Side-chain changes in a minibinder against a Streptomyces anti-sigma regulatory factor

The target is an anti-sigma regulatory factor (Ser/Thr protein kinase) from an unclassified Streptomyces.

Target sequence: MRPAPVRPQVWTHCWLMEACVPRLARLHARTRLGLMAWSGPQESAVRVITEVVRNAVQHVGAGRVTLTMSVDEDDVLLVDVTDPRPAGHGLDEALLGSDGTGMGFVRQLGGEVSWFPDESGSGKTIRVRMQPRGLGPTFPVVEAP

Starting binder: QLLSESEFLRSPEGIRIFQYFVLAVKTDDNDLAKRLYKKYKKSPNPYVRRYVDMLWREFQEDQ

Predicted structure:
């Protein structure tokens, strides 16, 4: 009865930003989660991914947005959305969305949100981690590196 | 021939369905998306039906 092999799976895709990109990201995320056979709440993950990509398109507006998805050995989904806008500009407002829009919505769906700049400071990555299921009550530990 | 969801999504049929929905989004072609939905919702394969239901829903949600 036990189990298919577990494989680390990493997928990346990028777009030039335009209005349809969040819709494209949604289709890609739906398909990729199925291909990864991630055991977690796939509907929530698709909504999270869409919201983070939409945030990048709406607040950065130009250049490339890159979506990277992977599943680690603990079956945790890792979502990275990278854009060419420097860290700190508009980012705090996006991360502080707590009213069911923006990144507050991401957290309500079980996403643990963080970010990091690229080494040159010309771009940044928003990172979301999603557990495959409730592992019991935990408090997110927000630690700035 | 029951396939896993993953096997279906890697199949030529799964790839074709995805690519046509991507095209429909890029061109804002609602008629294409609707024709794809109507065609594949009748499939005997439950993975095809589930996938096209999800893609059609996603196509409509940001309208």

All structures and effects on binding described here are a model's predictions, not measurements.

The first variant is V22L+E61A. In the starting binder, Val22 of helix 2 grazes target Leu24, Leu27 and His28, and loop residue Glu61 forms a salt bridge with target Arg26. The modelled interface improves, and this variant becomes the reference. Leu22 rests against Leu27 and His28, plausibly through its longer reach, while Ala61 lies against Arg26. Either change could be responsible.

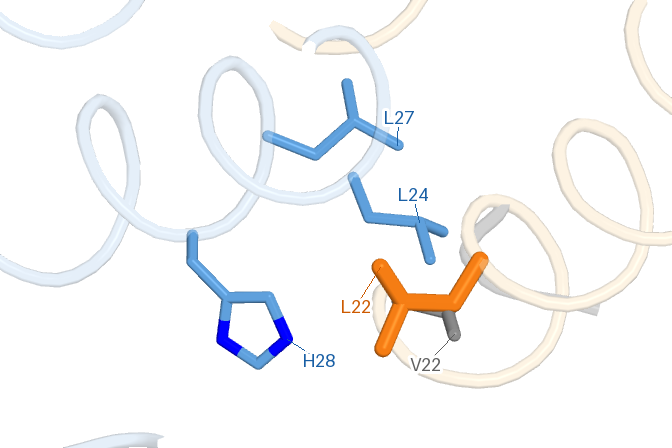
V22L beside target Leu24, Leu27 and His28, with the old side chain gray, the new one orange and target residues blue. Only one of the repeated predictions is pictured each time, with dashes for its possible hydrogen bonds; only those that persist from model to model count as bonds in the text.

M54D+Q63D alters Met54, which lies against target Arg30 from helix 4, and terminal Gln63, which brushes target Arg23. Predicted affinity increases, and both changes enter the reference. Asp54 forms a salt bridge with Arg30, as does binder Glu5, while Asp63 pairs with target Arg26 and touches Arg54. Added negative charge probably suits this arginine-rich surface.

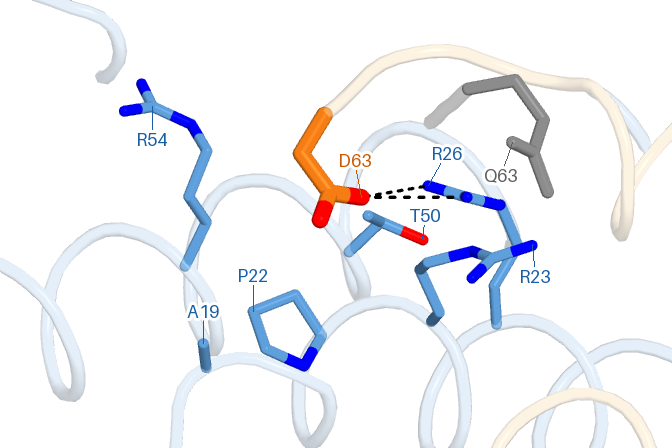
Q63D near target Arg23, Arg26 and Arg54, with the old binder laid onto the new pose.

E5L+L22F replaces the glutamate paired with target Arg30 and the leucine against target Leu27 and His28. The variant scores far below the reference. Phe22 keeps those contacts and adds Leu24, but Leu5 loses the salt bridge, and binder Tyr51 stops packing against target Thr31. The lost charge or the added bulk may be to blame.

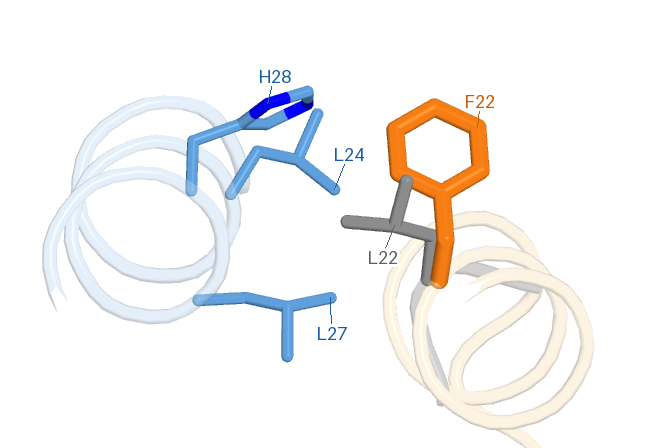
L22F with target Leu24, Leu27 and His28.

In F18W+L55K, Phe18 starts out against target Leu27, His28 and Thr31, and Leu55 at the edge of Leu27, Arg30 and Thr31. By the model, binding becomes much less likely, and the binder cannot be placed reliably. Tryptophan may crowd the patch, or lysine may sit poorly between a leucine and an arginine.

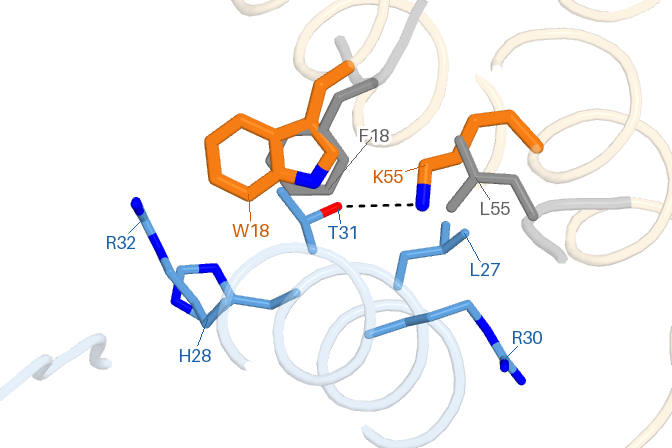
F18W+L55K near target Leu27, His28, Arg30 and Thr31.

V25A+V48T changes Val25, which meets target Arg23, Leu24 and Leu27, and Val48, which has no stable target contact. The variant scores above the reference and replaces it. Ala25 retains Arg23 and Leu24, and Thr48 stays off the interface. A smaller residue might let helix 2 settle more comfortably, though the contacts do not explain the gain.

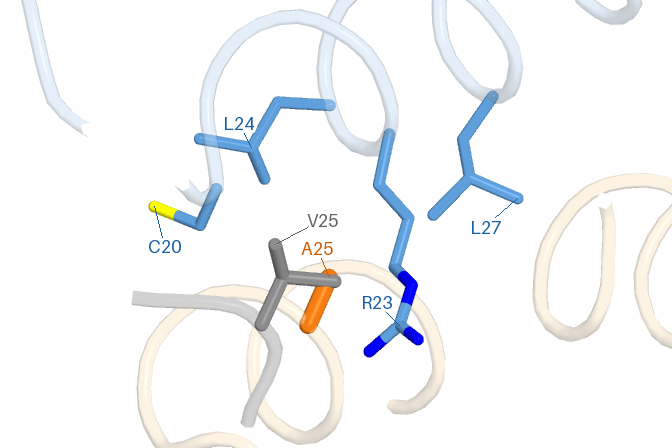
V25A with target Arg23, Leu24 and Leu27.

K26R+R57K exchanges two basic residues: Lys26, against target Leu24, and Arg57, paired with target Glu43. Predicted affinity is essentially unchanged, so the reference stays. Both contacts survive, although Lys57 nears the like-charged target Arg47. Either basic side chain appears adequate at these positions.

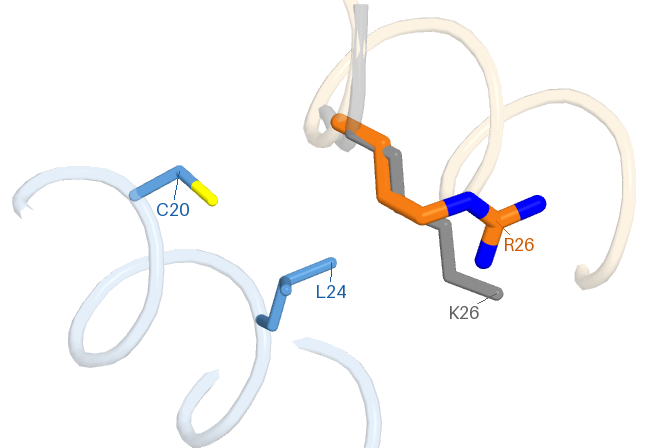
K26R beside target Cys20 and Leu24.

R10L+D63Q removes Arg10, which leans on target Leu35, and reverts Asp63, now touching target Pro22 and paired with Arg26. The modelled interface deteriorates sharply, leaving no dependable pose. Losing the terminal acid is a plausible cause, but earlier designs docked with Gln63, so Leu10 may contribute.

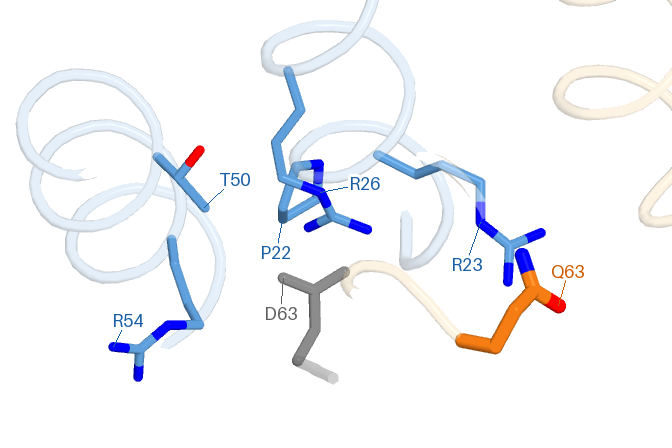
D63Q near target Pro22 and Arg26, with the variant laid onto the earlier design's pose.

S6A+F18L concerns Ser6, against target Leu35, and Phe18, across target Leu27, His28 and Thr31. The variant scores about level with the reference and is not kept. Ala6 still meets Leu35, and Leu18 holds Leu27 and Thr31 without His28, suggesting that an aromatic ring is not essential here.

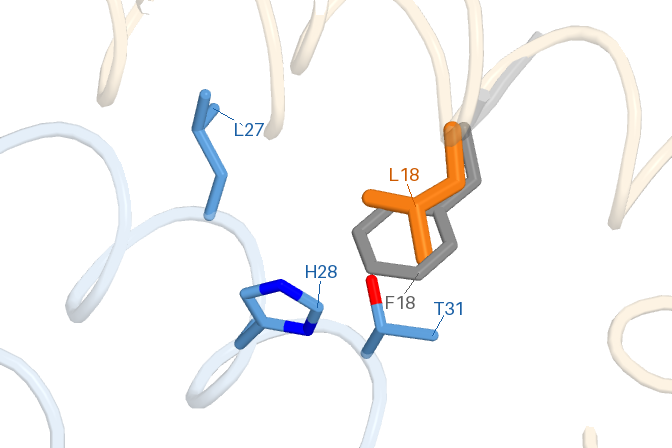
F18L with target Leu27, His28 and Thr31.

D54G+R57F takes away the salt bridges from Asp54 to target Arg30 and from Arg57 to target Glu43. The model finds binding about as likely as before, and the reference stands. Gly54 only skims Arg30, Phe57 skims target Arg47, and Glu5 also loses Arg30. These bridges seem dispensable in this combination, perhaps offset by a hydrogen bond from Arg10 to the backbone of target Leu35.

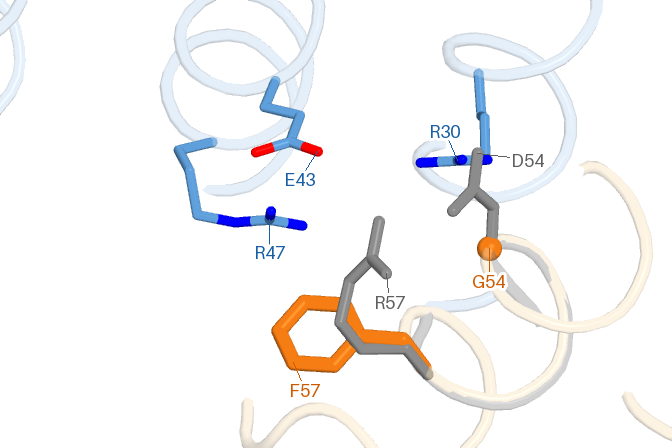
D54G+R57F near target Arg30, Glu43 and Arg47.

F59Y+D63E modifies Phe59, which lies against target Arg23 and hydrogen-bonds to it through the backbone, and Asp63, the partner of target Pro22 and Arg26. Predicted affinity holds steady, and neither change is adopted. Tyr59 adds a hydrogen bond to Arg23 and contact with target Leu27. Glu63 keeps the Arg26 bridge, so either acid appears to serve.

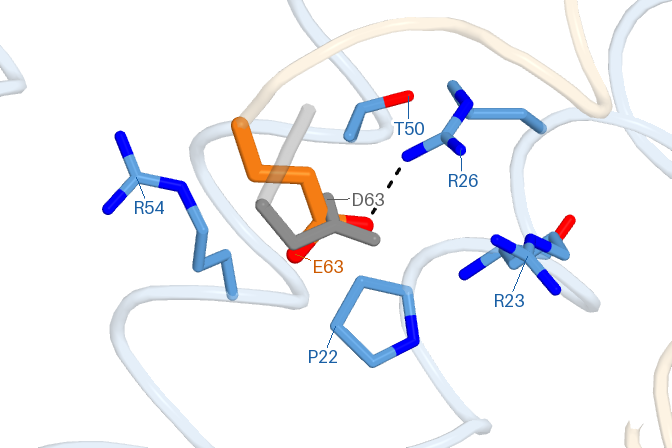
D63E near target Pro22, Arg26 and Arg54.

D54T+A61L replaces Asp54, paired with target Arg30, and Ala61, which touches target Arg26 and hydrogen-bonds to it through the backbone. Predicted affinity decreases. Thr54 touches Arg30 without a salt bridge, while Leu61 keeps alanine's contacts. Since glycine was tolerated at 54, lost charge seems an incomplete explanation, and threonine's branching or leucine's bulk may matter.

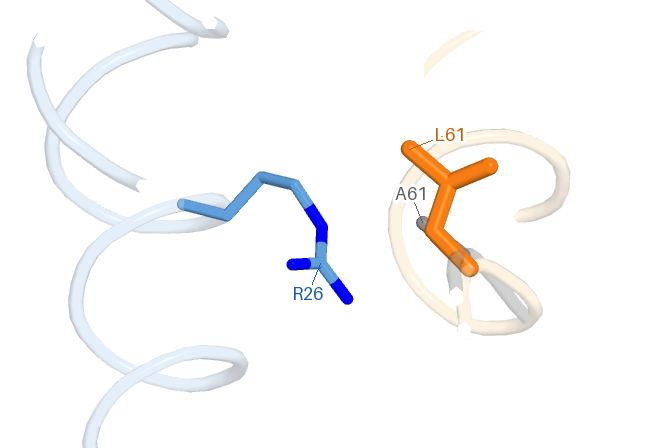
A61L beside target Arg26.

L22A+R50M alters Leu22, against target Leu27 and His28, and Arg50, close to the like-charged target Arg30. The modelled interface is no better or worse, and the reference is retained. Ala22 hardly reaches the target, and Met50 makes no lasting contact. Relief of repulsion could balance lost packing, or both effects could be small.

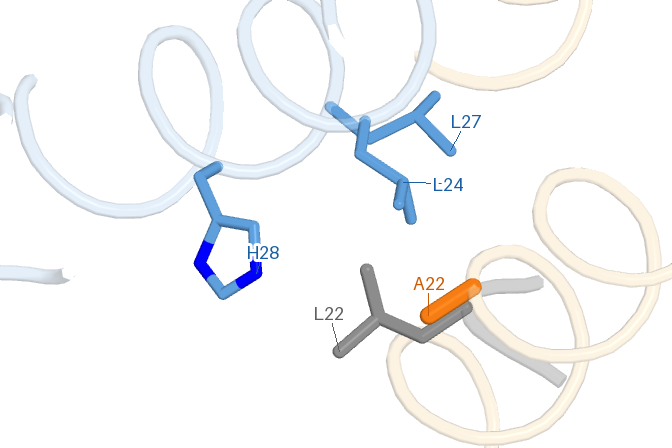
L22A with target Leu24, Leu27 and His28.

R50W+D54F puts aromatic rings in place of Arg50, near target Arg30, and Asp54, its salt-bridge partner. This variant is far less likely to bind, by the model. Phe54 touches Arg30, but Trp50 finds no regular partner, and binder Ser6 and Tyr51 lose their packing on target Leu35 and Thr31. The bulky pair may unseat the binder.

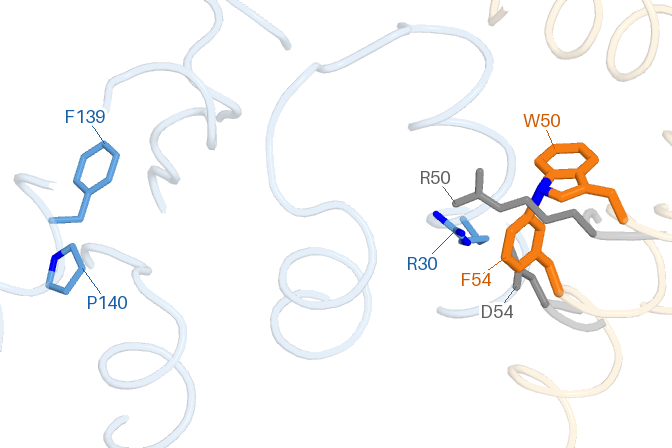
R50W+D54F with target Arg30, Phe139 and Pro140.

L9M+F21L changes Leu9, set against target Gly34 and Leu35, and Phe21, in glancing contact with target Leu27. Predicted affinity decreases steeply, and no trustworthy pose emerges. Methionine may fit the surface less well, or Phe21 may be needed to support the binder's own fold.

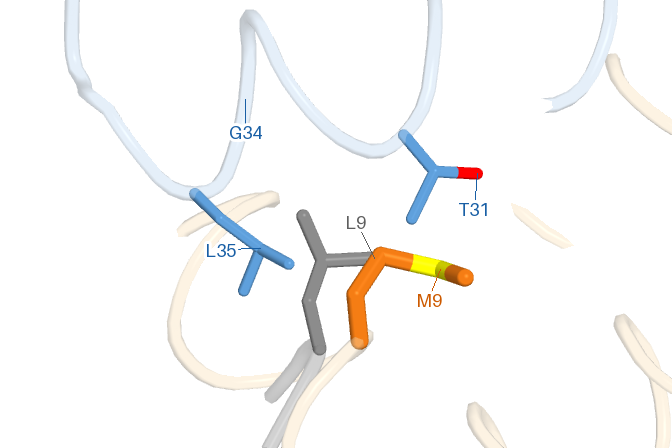
L9M near target Thr31, Gly34 and Leu35.

R10S+K26Y replaces Arg10 and Lys26, which rest on target Leu35 and Leu24, respectively. The variant scores much like the reference, which remains in place. Both new residues make only faint contact, suggesting that these positions are peripheral and pointing to Asp63 as the likelier loss in R10L+D63Q.

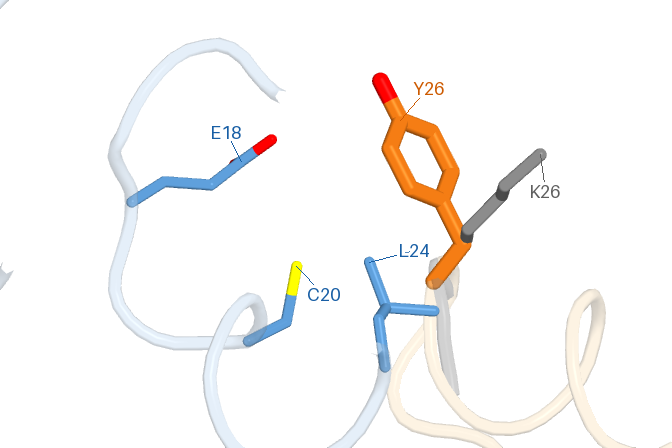
K26Y near target Glu18, Cys20 and Leu24.

L22Y+Y47I involves Leu22, against target Leu27 and His28, and Tyr47, which has no persistent target contact. Predicted affinity barely moves, and the pair is set aside. Tyr22 meets target Leu24 and His28 and hydrogen-bonds to Trp15, while Ile47 stays clear. A ring can apparently fit at 22, so size alone is unlikely to explain E5L+L22F.

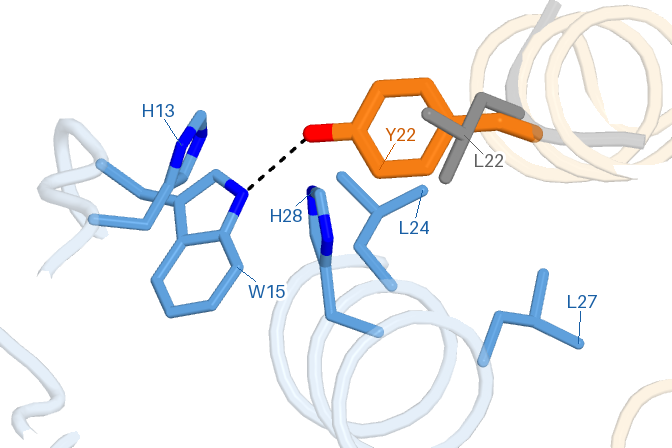
L22Y with target Trp15, Leu24, Leu27 and His28.

K26R+Y47W revisits Lys26, on target Leu24, and Tyr47, off the interface. By the model, the likelihood of binding is similar, and the reference is unchanged. Arg26 of the binder keeps the Leu24 contact and Trp47 gains none, consistent with both positions being permissive.

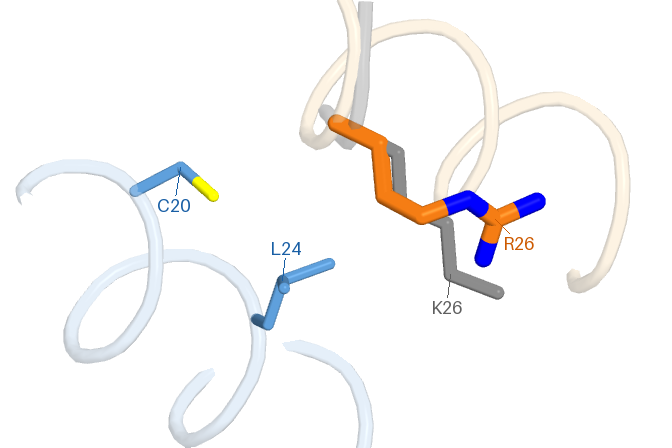
K26R with target Cys20 and Leu24.

L9W+F18M changes Leu9, on target Gly34 and Leu35, and Phe18, on target Leu27, His28 and Thr31. The modelled interface deteriorates greatly. Trp9 keeps leucine's partners and Met18 loses His28, while binder Glu5 and Ser6 part from target Arg30 and Leu35. Because Leu18 gave up His28 without evident cost, displacement of helix 1 by tryptophan is the more plausible cause.

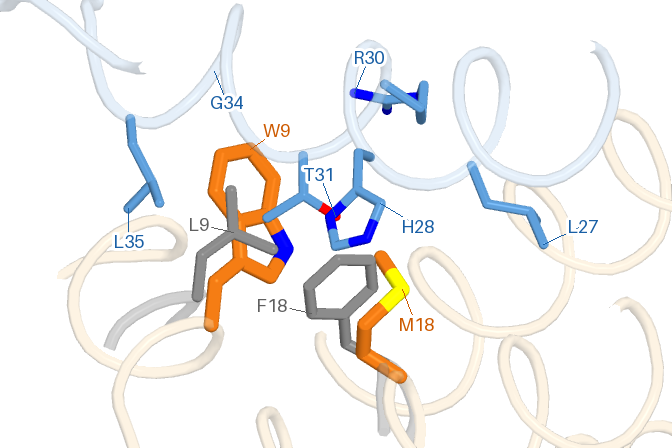
L9W+F18M near target Leu27, His28, Thr31, Gly34 and Leu35.

The best design overall carries V22L+V25A+V48T+M54D+E61A+Q63D. It scores far above the starting binder, and its interface is predicted with confidence.

Final binder: QLLSESEFLRSPEGIRIFQYFLLAAKTDDNDLAKRLYKKYKKSPNPYTRRYVDDLWREFQADD

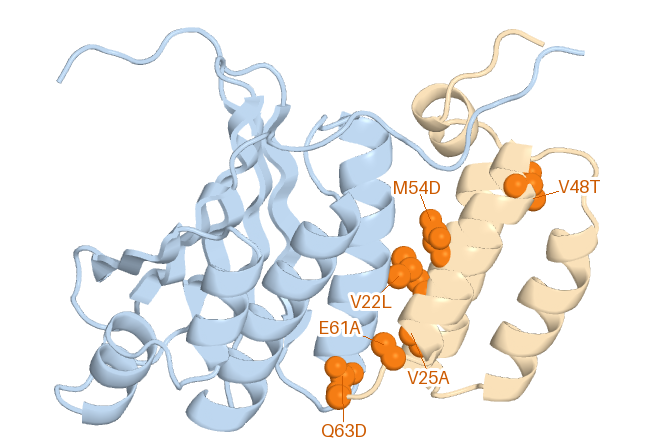
The final complex, with the target pale blue, the binder pale orange and side chains that differ from the start as orange spheres.

Against this target, the predictions favor moderately sized hydrophobic residues along the helical face from Leu24 to Leu35. On the binder, that means leucine at 9 against target Gly34 and Leu35, phenylalanine or leucine at 18 over Leu27 and Thr31, and alanine at 25 beside Arg23 and Leu24. Binder Tyr51 hydrogen-bonds to Thr31, and Leu55 covers Leu27. Binder positions 22, 26 and 47 accept varied side chains.

Around this patch, the predictions favor acids facing the target's arginines: binder Asp28 at Arg23, Glu58 and either acid at 63 at Arg26, and Glu5 and Asp54 at Arg30, although the Arg30 bridges are not always needed. They disfavor tryptophan at 9 or 18, lysine at 55, paired aromatics at 50 and 54, bulk at 61, removal of the acid at 5 or 63, and replacement of Leu9 together with Phe21. Because every variant combines changes, these preferences for individual positions remain inferences.